The target was a zinc finger CHC2-type domain-containing protein from Paraburkholderia, possibly a single domain of it.

Target sequence: MPSDIIAVVSQFVSLQQGLRAYWGRCPFHDERGMTHFSVNPATQRFYCFGCGRGGGVDDFLRYIEERGKQR

Starting nanobody, numbered sequentially along the chain: QVQLVESGGGLVQAGGTLKLSCAASGSNIDFDFMAWYRQAPGKQRELVASIGDSGIPNYADSVKGRFTISKDNAENTLYLRMNSLKPEDTAVYYCKAGAWDGEYIVNYWGQGTQVTVSS

Predicted complex (target, then binder):
């Protein structure tokens, strides 16, 4: 049962490990490939330094679902 | 209290070079995210370049190949080397720094430094 935020997020975002956090392209907005999306495994939270969206696993899944509704 | 102080701005002729610095004071925070933004008169503030703790830099298309962002982790200082400057690079350049503080993100902005490129 994947409760770990890295395991959940990596299904949607290609993550690269940094010193303290993982980094990838934000799945909620387009910044032309910039890696402003951060996932902190110690606190199990994410934050995009580009768009300012952040939260836990449940918030992440909610935002993903919201993007799907825009079709 | 963390303060970000930019320096290195000024007046330069087109084709010239400037190096901006952004130094943090008042804290030993290791920033997870640092960036340069700029704002020209009458325009929205725009991202110029950024770097996270992975060390991989990001650049706006308009500056790619001309600007280089770097961070000195020991001094917690952010740099922007700007080569081949153009009049359209004229703007106030702002430093931004962000860090995880437990479950929260803290973000800081500098006061800005003016860069003016004459033709």
């Amino acid at each position: 049962m994947p409760s770990d935020i890295i395991a959940v997020v990596s299904q949607f975002v290609s993550l690269q490990q940094g010193l303290r956090a993982y980094w990838g392209r934000c799945p909620f907005h387009d910044e032309r490939g910039m890696t402003h999306f951060s996932v902190n495994p110690a606190t199990q939270r994410f934050y995009c330094f580009g768009c300012g969206r952040g939260g836990g696993v449940d918030d992440f899944l909610r935002y993903i679902e919201e993007r799907g509704k825009q079709r | 209290q963390v303060q970000l102080v930019e320096s290195g701005g000024g007046l330069v002729q087109a084709g010239g070079t400037l190096k901006l610095s952004c130094a943090a004071s008042g804290s030993n925070i290791d920033f997870d995210f640092m960036a340069w933004y700029r704002q020209a008169p009458g325009k929205q503030r725009e991202l110029v370049a950024s770097i996270g703790d992975s060390g991989i830099p990001n650049y706006a298309d308009s500056v790619k190949g001309r600007f280089t962002i770097s961070k000195d982790n020991a001094e917690n200082t952010l740099y922007l080397r700007m080569n081949s400057l153009k009049p359209e690079d004229t703007a106030v350049y702002y430093c931004k720094a962000g860090a995880w503080d437990g479950e929260y993100i803290v973000n800081y902005w500098g006061q800005g430094t003016q860069v003016t490129v004459s033709s």

All complexes were computer models, and every binding outcome was predicted from them rather than measured.

## Variant 1: E103P

With E103P adopted in CDR3, the target was predicted to be held more tightly. The binder's Glu103 had rested against target Thr43 and Arg45, with a backbone hydrogen bond to Arg45. Proline kept that bond but gave up the side-chain packing, so the contacts did not explain the gain. This variant became the parent.

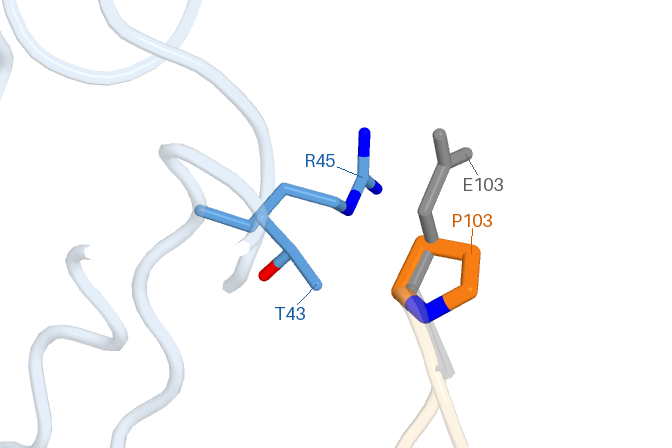
E103P beside target Thr43 and Arg45, with the old side chain in gray, the new one in orange and target residues in blue. In every panel, a dashed line is a polar contact in that particular model; some don't hold up in repeat predictions, and the text doesn't count them.

## Variant 2: N107H

When the binder underwent N107H in CDR3, its complex was expected to form as readily as the parent's. Asn107 had only grazed target Tyr47 and Phe49, whereas the histidine ring lay against both and hydrogen-bonded to Tyr47. Framework Leu47 of the binder meanwhile lost its contact with target His36, which may have offset the gain. The parent was kept.

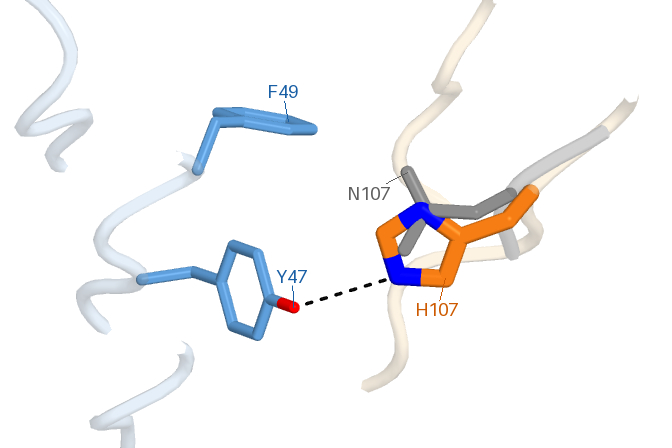
N107H with target Tyr47 and Phe49.

## Variant 3: F33P

Once the binder carried F33P in CDR1, its predicted affinity fell sharply. Phe33 had nestled among target Trp23, His36 and Phe49, an aromatic patch well suited to a large hydrophobic side chain. The proline variant could not be placed reliably on the target, so its contacts were unknown. Proline was probably too short to cover the patch and may also have distorted the loop. It was discarded.

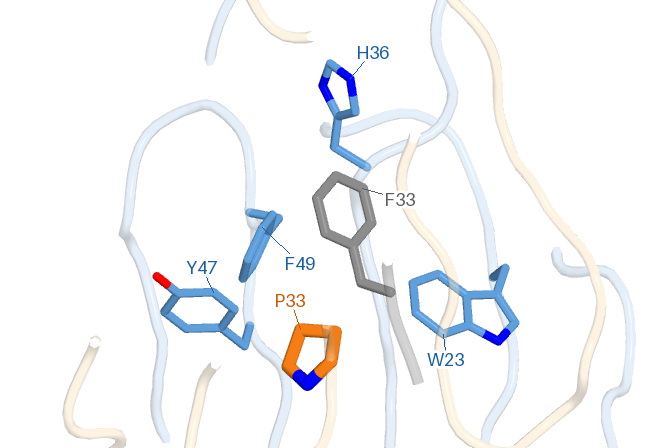
F33P with target Trp23, His36, Tyr47 and Phe49.

## Variant 4: G52N

Carrying G52N in CDR2, the binder was predicted to attach more firmly. Gly52 had scarcely reached target Trp23, and asparagine supplied a side chain that settled against it, plausibly filling an empty space. Nearby, the binder's Ser54 gained a hydrogen bond to the backbone of target Leu19, while its Asp53 lost a backbone-to-backbone bond with the same residue. This variant became the parent.

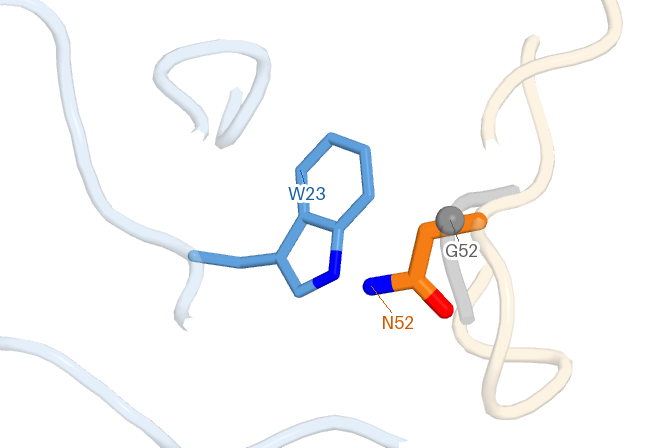
G52N with target Trp23.

## Variant 5: I56N

With I56N in place in CDR2, computed binding stayed level. Ile56 had made no lasting contact with the target, and asparagine only brushed target Thr35. In this setting the position seemed too peripheral for the switch from a hydrophobic to a polar side chain to matter. The parent was unchanged.

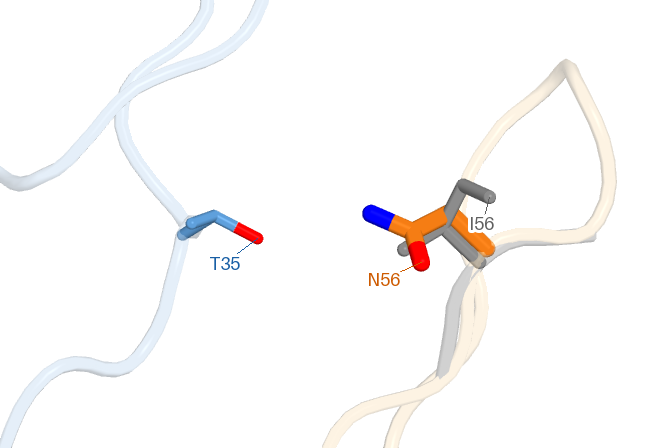
I56N with target Thr35.

## Variant 6: D30E, D32E, F33A and S54L

With D30E, D32E and F33A adopted in CDR1 and S54L in CDR2, the target was predicted to be held far more weakly. The binder's Glu30 lay along target Arg20 and formed a salt bridge, where aspartate had hardly touched it. Glu32 preserved its predecessor's contacts with Arg20 and Trp23 and also reached Phe49. Ala33 still met target Phe49 but no longer His36. Leu54 exchanged serine's bond to the Leu19 backbone for packing against target Gln16, Gly18 and Trp23.

Elsewhere, the binder's Asn52 and Ile56 picked up contacts with target His36 as its Leu47 lost one, and its Asp53 let go of target Gly18 and the Arg20 backbone. Shrinking Phe33 was a plausible cause of the decline, as was crowding by Leu54, but neither was isolated. None of the substitutions was kept from this variant.

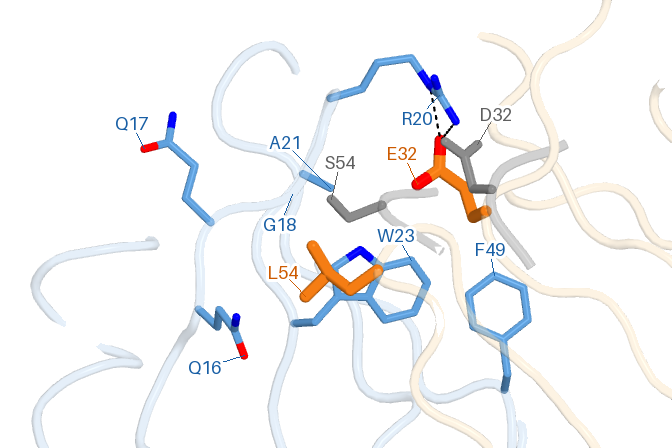
D32E and S54L with target Gln16, Gly18, Arg20, Trp23, Phe49 and their neighbors.

## Variant 7: D30E, S54A, I56N and P57R

When the binder underwent D30E in CDR1 along with S54A, I56N and P57R in CDR2, its complex was expected to form more readily. The longer Glu30 again bridged to target Arg20. Ala54 gave up serine's bond to the Leu19 backbone and tucked against target Gln16 and Trp23. Asn56 now hydrogen-bonded to target Gln16 and leaned on Thr35, while Arg57, like the proline before it, made no steady contact.

The binder's Asn52 also gained hydrogen bonds to the side chain and backbone of target Thr35. Its Asp53 recovered the backbone-to-backbone bond with target Leu19 but lost a bond to the Ala21 backbone. CDR2 appeared to have settled into a better polar fit, although no single substitution could be credited, and I56N alone had been neutral. All four were carried forward in the new parent.

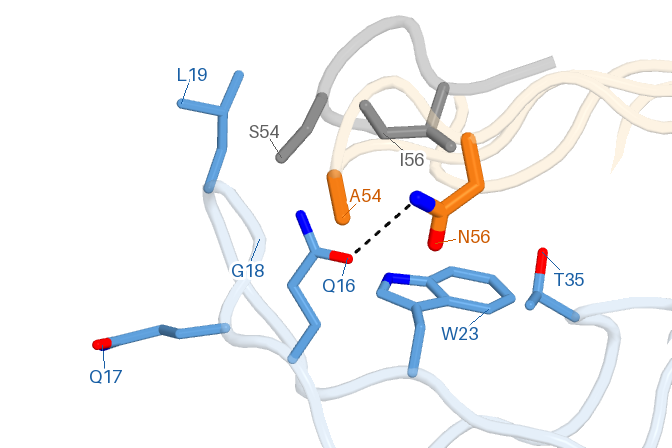
S54A and I56N with target Gln16, Gly18, Leu19, Trp23, Thr35 and neighboring Gln17.

## Variant 8: F33L

When the binder carried F33L in CDR1, its predicted affinity held steady. Leucine reached target Trp23, His36 and Phe49, just as phenylalanine had. Set beside the proline result, this suggested that the patch needed hydrophobic bulk, with or without an aromatic ring. The parent retained Phe33.

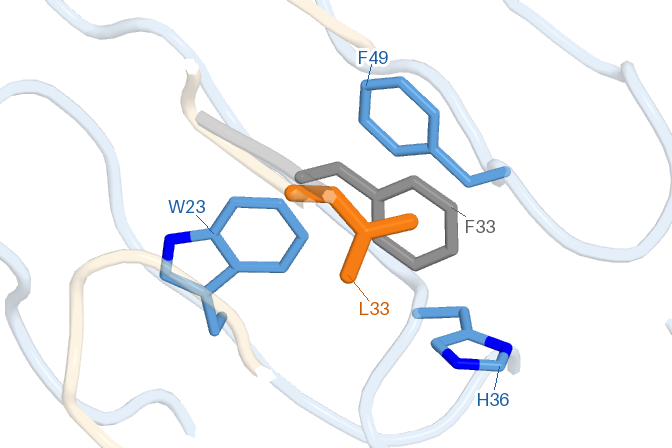
F33L with target Trp23, His36 and Phe49.

## Variant 9: S50D

Carrying S50D in CDR2, the binder was predicted to attach less firmly. Ser50 had both hydrogen-bonded to target His36 and sat snugly against it, and aspartate preserved only the bond. The binder's Leu47 also lost His36, and its Asn52 lost its bonds to target Thr35. A larger, charged group probably fitted this close space poorly and unsettled its neighbors. Ser50 stayed.

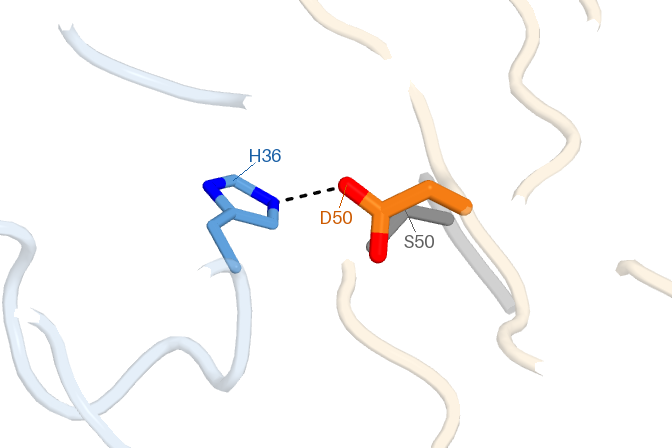
S50D with target His36.

## Variant 10: N58V

With N58V in place in CDR2, computed binding fell. Asn58 had lain against target Met34 while hydrogen-bonding to the backbone and side chain of Thr35. Valine maintained the Met34 contact, but its side chain had no polar atoms to make those bonds, the likely reason for the decline. A new contact between the binder's Pro103 and target Thr43 did not compensate, and the parent was kept.

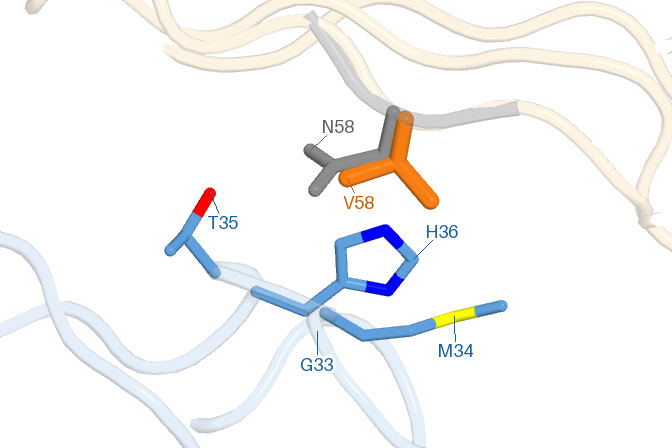
N58V with target Gly33, Met34, Thr35 and His36.

## Variant 11: A99F

With A99F adopted in CDR3, the target was predicted to be held equally tightly. Neither alanine nor the much larger phenylalanine engaged the target steadily. The binder's Gly102 gained a backbone hydrogen bond to target Asn40, and its Pro103 met target Thr43, without evident benefit. The substitution was not retained.

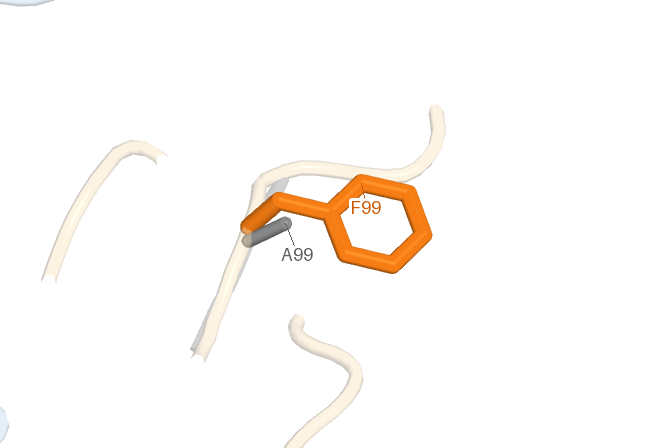
A99F, with no target residue close enough to be drawn.

## Variant 12: A99M

When the binder underwent A99M, its complex was expected to form as readily as before. Methionine, though long and flexible, found no more of the target than alanine had. The bond from the binder's Gly102 to target Asn40 reappeared, again with no apparent effect. Ala99 remained.

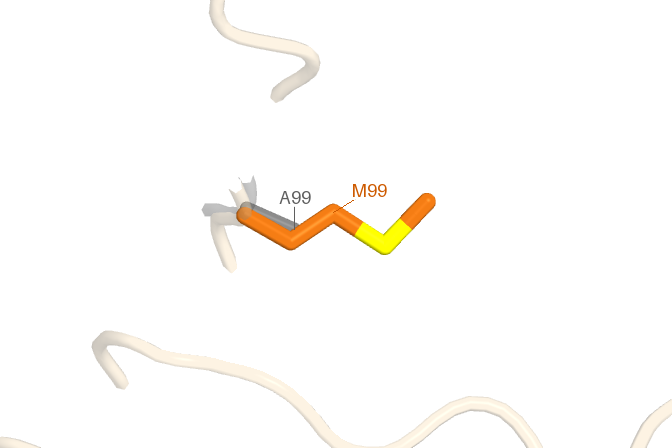
A99M, with no target residue near enough to show.

## Variant 13: P103G

Once the binder carried P103G in CDR3, its predicted affinity was about unchanged. In the current parent, Pro103 only skimmed target Thr43 and Arg45, while glycine made a backbone hydrogen bond to Arg45. Because the most flexible residue matched the most rigid, loop stiffening seemed an unlikely explanation for the earlier gain from proline. The parent kept Pro103.

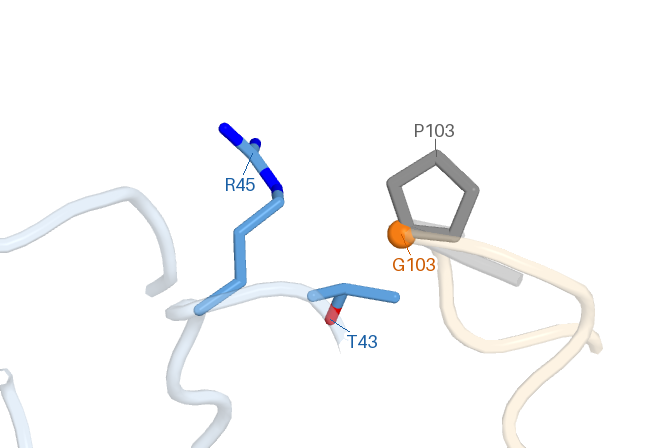
P103G with target Thr43 and Arg45.

## Variant 14: D32S

Carrying D32S in CDR1, the binder was predicted to attach with equal firmness. Serine stayed against target Trp23 but lost aspartate's salt bridge to Arg20. The binder's Glu30, already paired with that arginine, now lay closer along it, so one acidic partner may have been enough. Asp32 was retained.

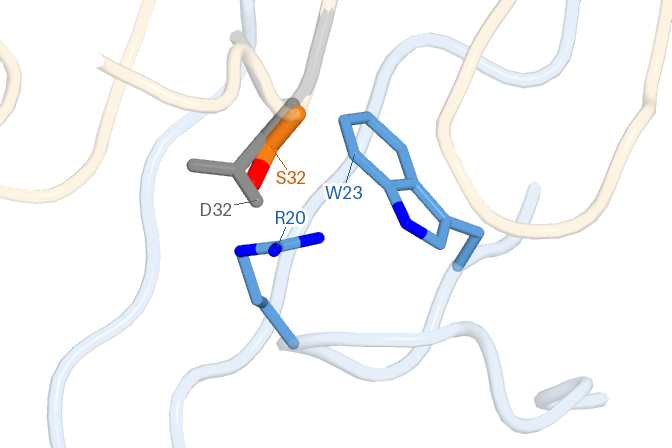
D32S with target Arg20 and Trp23.

## Variant 15: A99V

With A99V in place in CDR3, computed binding stayed level. Valine, like alanine, had no stable contact, although the binder's Glu30 added a backbone hydrogen bond to target Arg20. Position 99 appeared to lie outside the interface, indifferent to the size of its hydrophobic side chain. The parent stood.

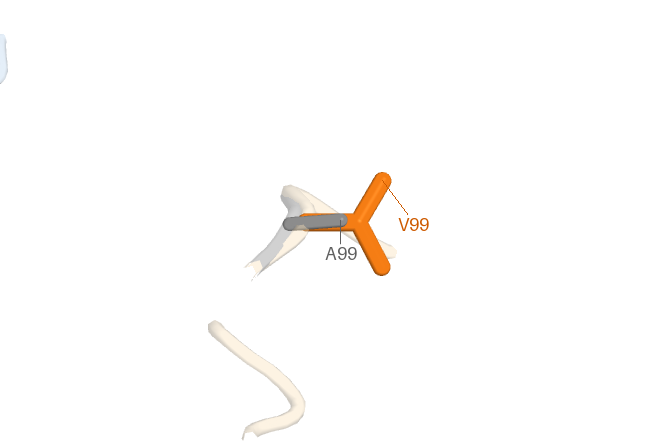
A99V, with no target residue within drawing range.

## Variant 16: N58L

With N58L adopted in CDR2, the target was predicted to be held far more weakly. Leucine pressed against target Met34, Thr35 and His36 but, like valine, forfeited asparagine's hydrogen bonds to Thr35. The binder also lost contacts from Phe33 to target Trp23 and from Ser50 to His36, and the bond from Asn52 to the Thr35 side chain. Leucine's extra bulk may have displaced these neighbors, which would account for a steeper drop than with valine. It was discarded.

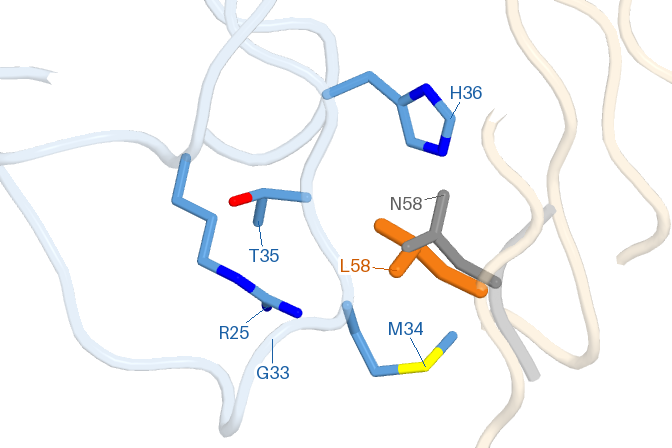
N58L with target Arg25, Gly33, Met34, Thr35 and His36.

## Variant 17: N28D, F33L, P103E and N107H

When the binder underwent N28D and F33L in CDR1 with P103E and N107H in CDR3, its complex was expected to form about as readily as the parent's. Position 28 stayed clear of the target, and Leu33 preserved the contacts with target Trp23, His36 and Phe49. Glu103 again rested on target Thr43 and Arg45, and His107 met Tyr47 and Phe49, hydrogen-bonding to the tyrosine. The binder's Ala54 gained a backbone bond to target Gln16, while its Leu47 lost His36, as it had with N107H alone. Restoring Glu103 carried no visible cost in this combination, which the contacts did not explain. The parent was kept.

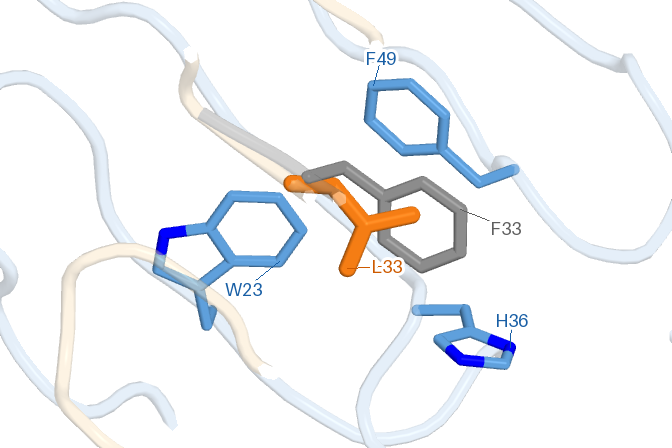
F33L with target Trp23, His36 and Phe49.

## The resulting design

Variant 7 was the best overall, carrying D30E, G52N, S54A, I56N, P57R and E103P. It was predicted to bind far better than the starting nanobody, and its interface was modeled with confidence.

Its sequence was: QVQLVESGGGLVQAGGTLKLSCAASGSNIEFDFMAWYRQAPGKQRELVASINDAGNRNYADSVKGRFTISKDNAENTLYLRMNSLKPEDTAVYYCKAGAWDGPYIVNYWGQGTQVTVSS

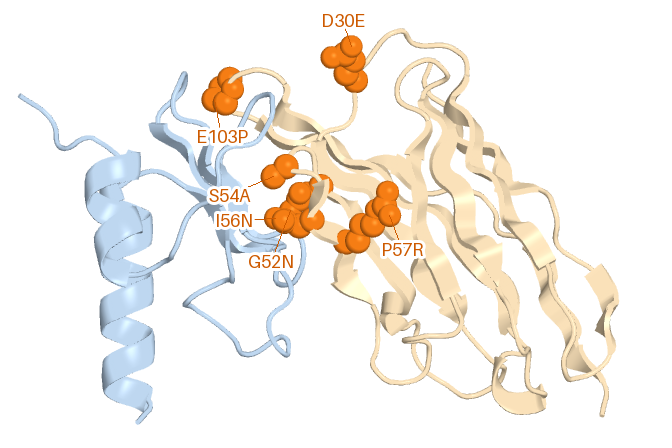
The whole final complex, with the target in pale blue, the binder in pale orange and the side chains that differ from the start as orange spheres.

## What the target wanted

The predictions favored a bulky hydrophobic residue, phenylalanine or leucine, at binder position 33 to cover target Trp23, His36 and Phe49. In CDR2 they favored compact, neutral polar side chains: Ser50 against target His36, Asn52 between Trp23 and Thr35, and Asn58 bonded to Thr35. Ala54 and Asn56, facing target Gln16, were favored only as part of a group. Target Arg20 suited an acidic partner, though Asp32 was dispensable with Glu30 present.

The modeled interface also rested on binder residues that were never varied. Asp53 bonded to the target's Leu19–Arg20 backbone and Trp23, Trp100 spanned target Ser38, Asn40 and Arg45 through Tyr47, and Ile105 covered target Tyr47 and Phe49. From the framework, Leu47 met target Met34 and His36, and Asp61 paired with target Arg32.

The predictions argued against proline at binder position 33, and less clearly alanine, against aspartate at 50, and against hydrophobic replacements at 58. Larger side chains at 99 and histidine at 107 offered nothing, and proline and glycine served equally at 103. Added packing was not favored when it came at the cost of the hydrogen bonds to target Thr35.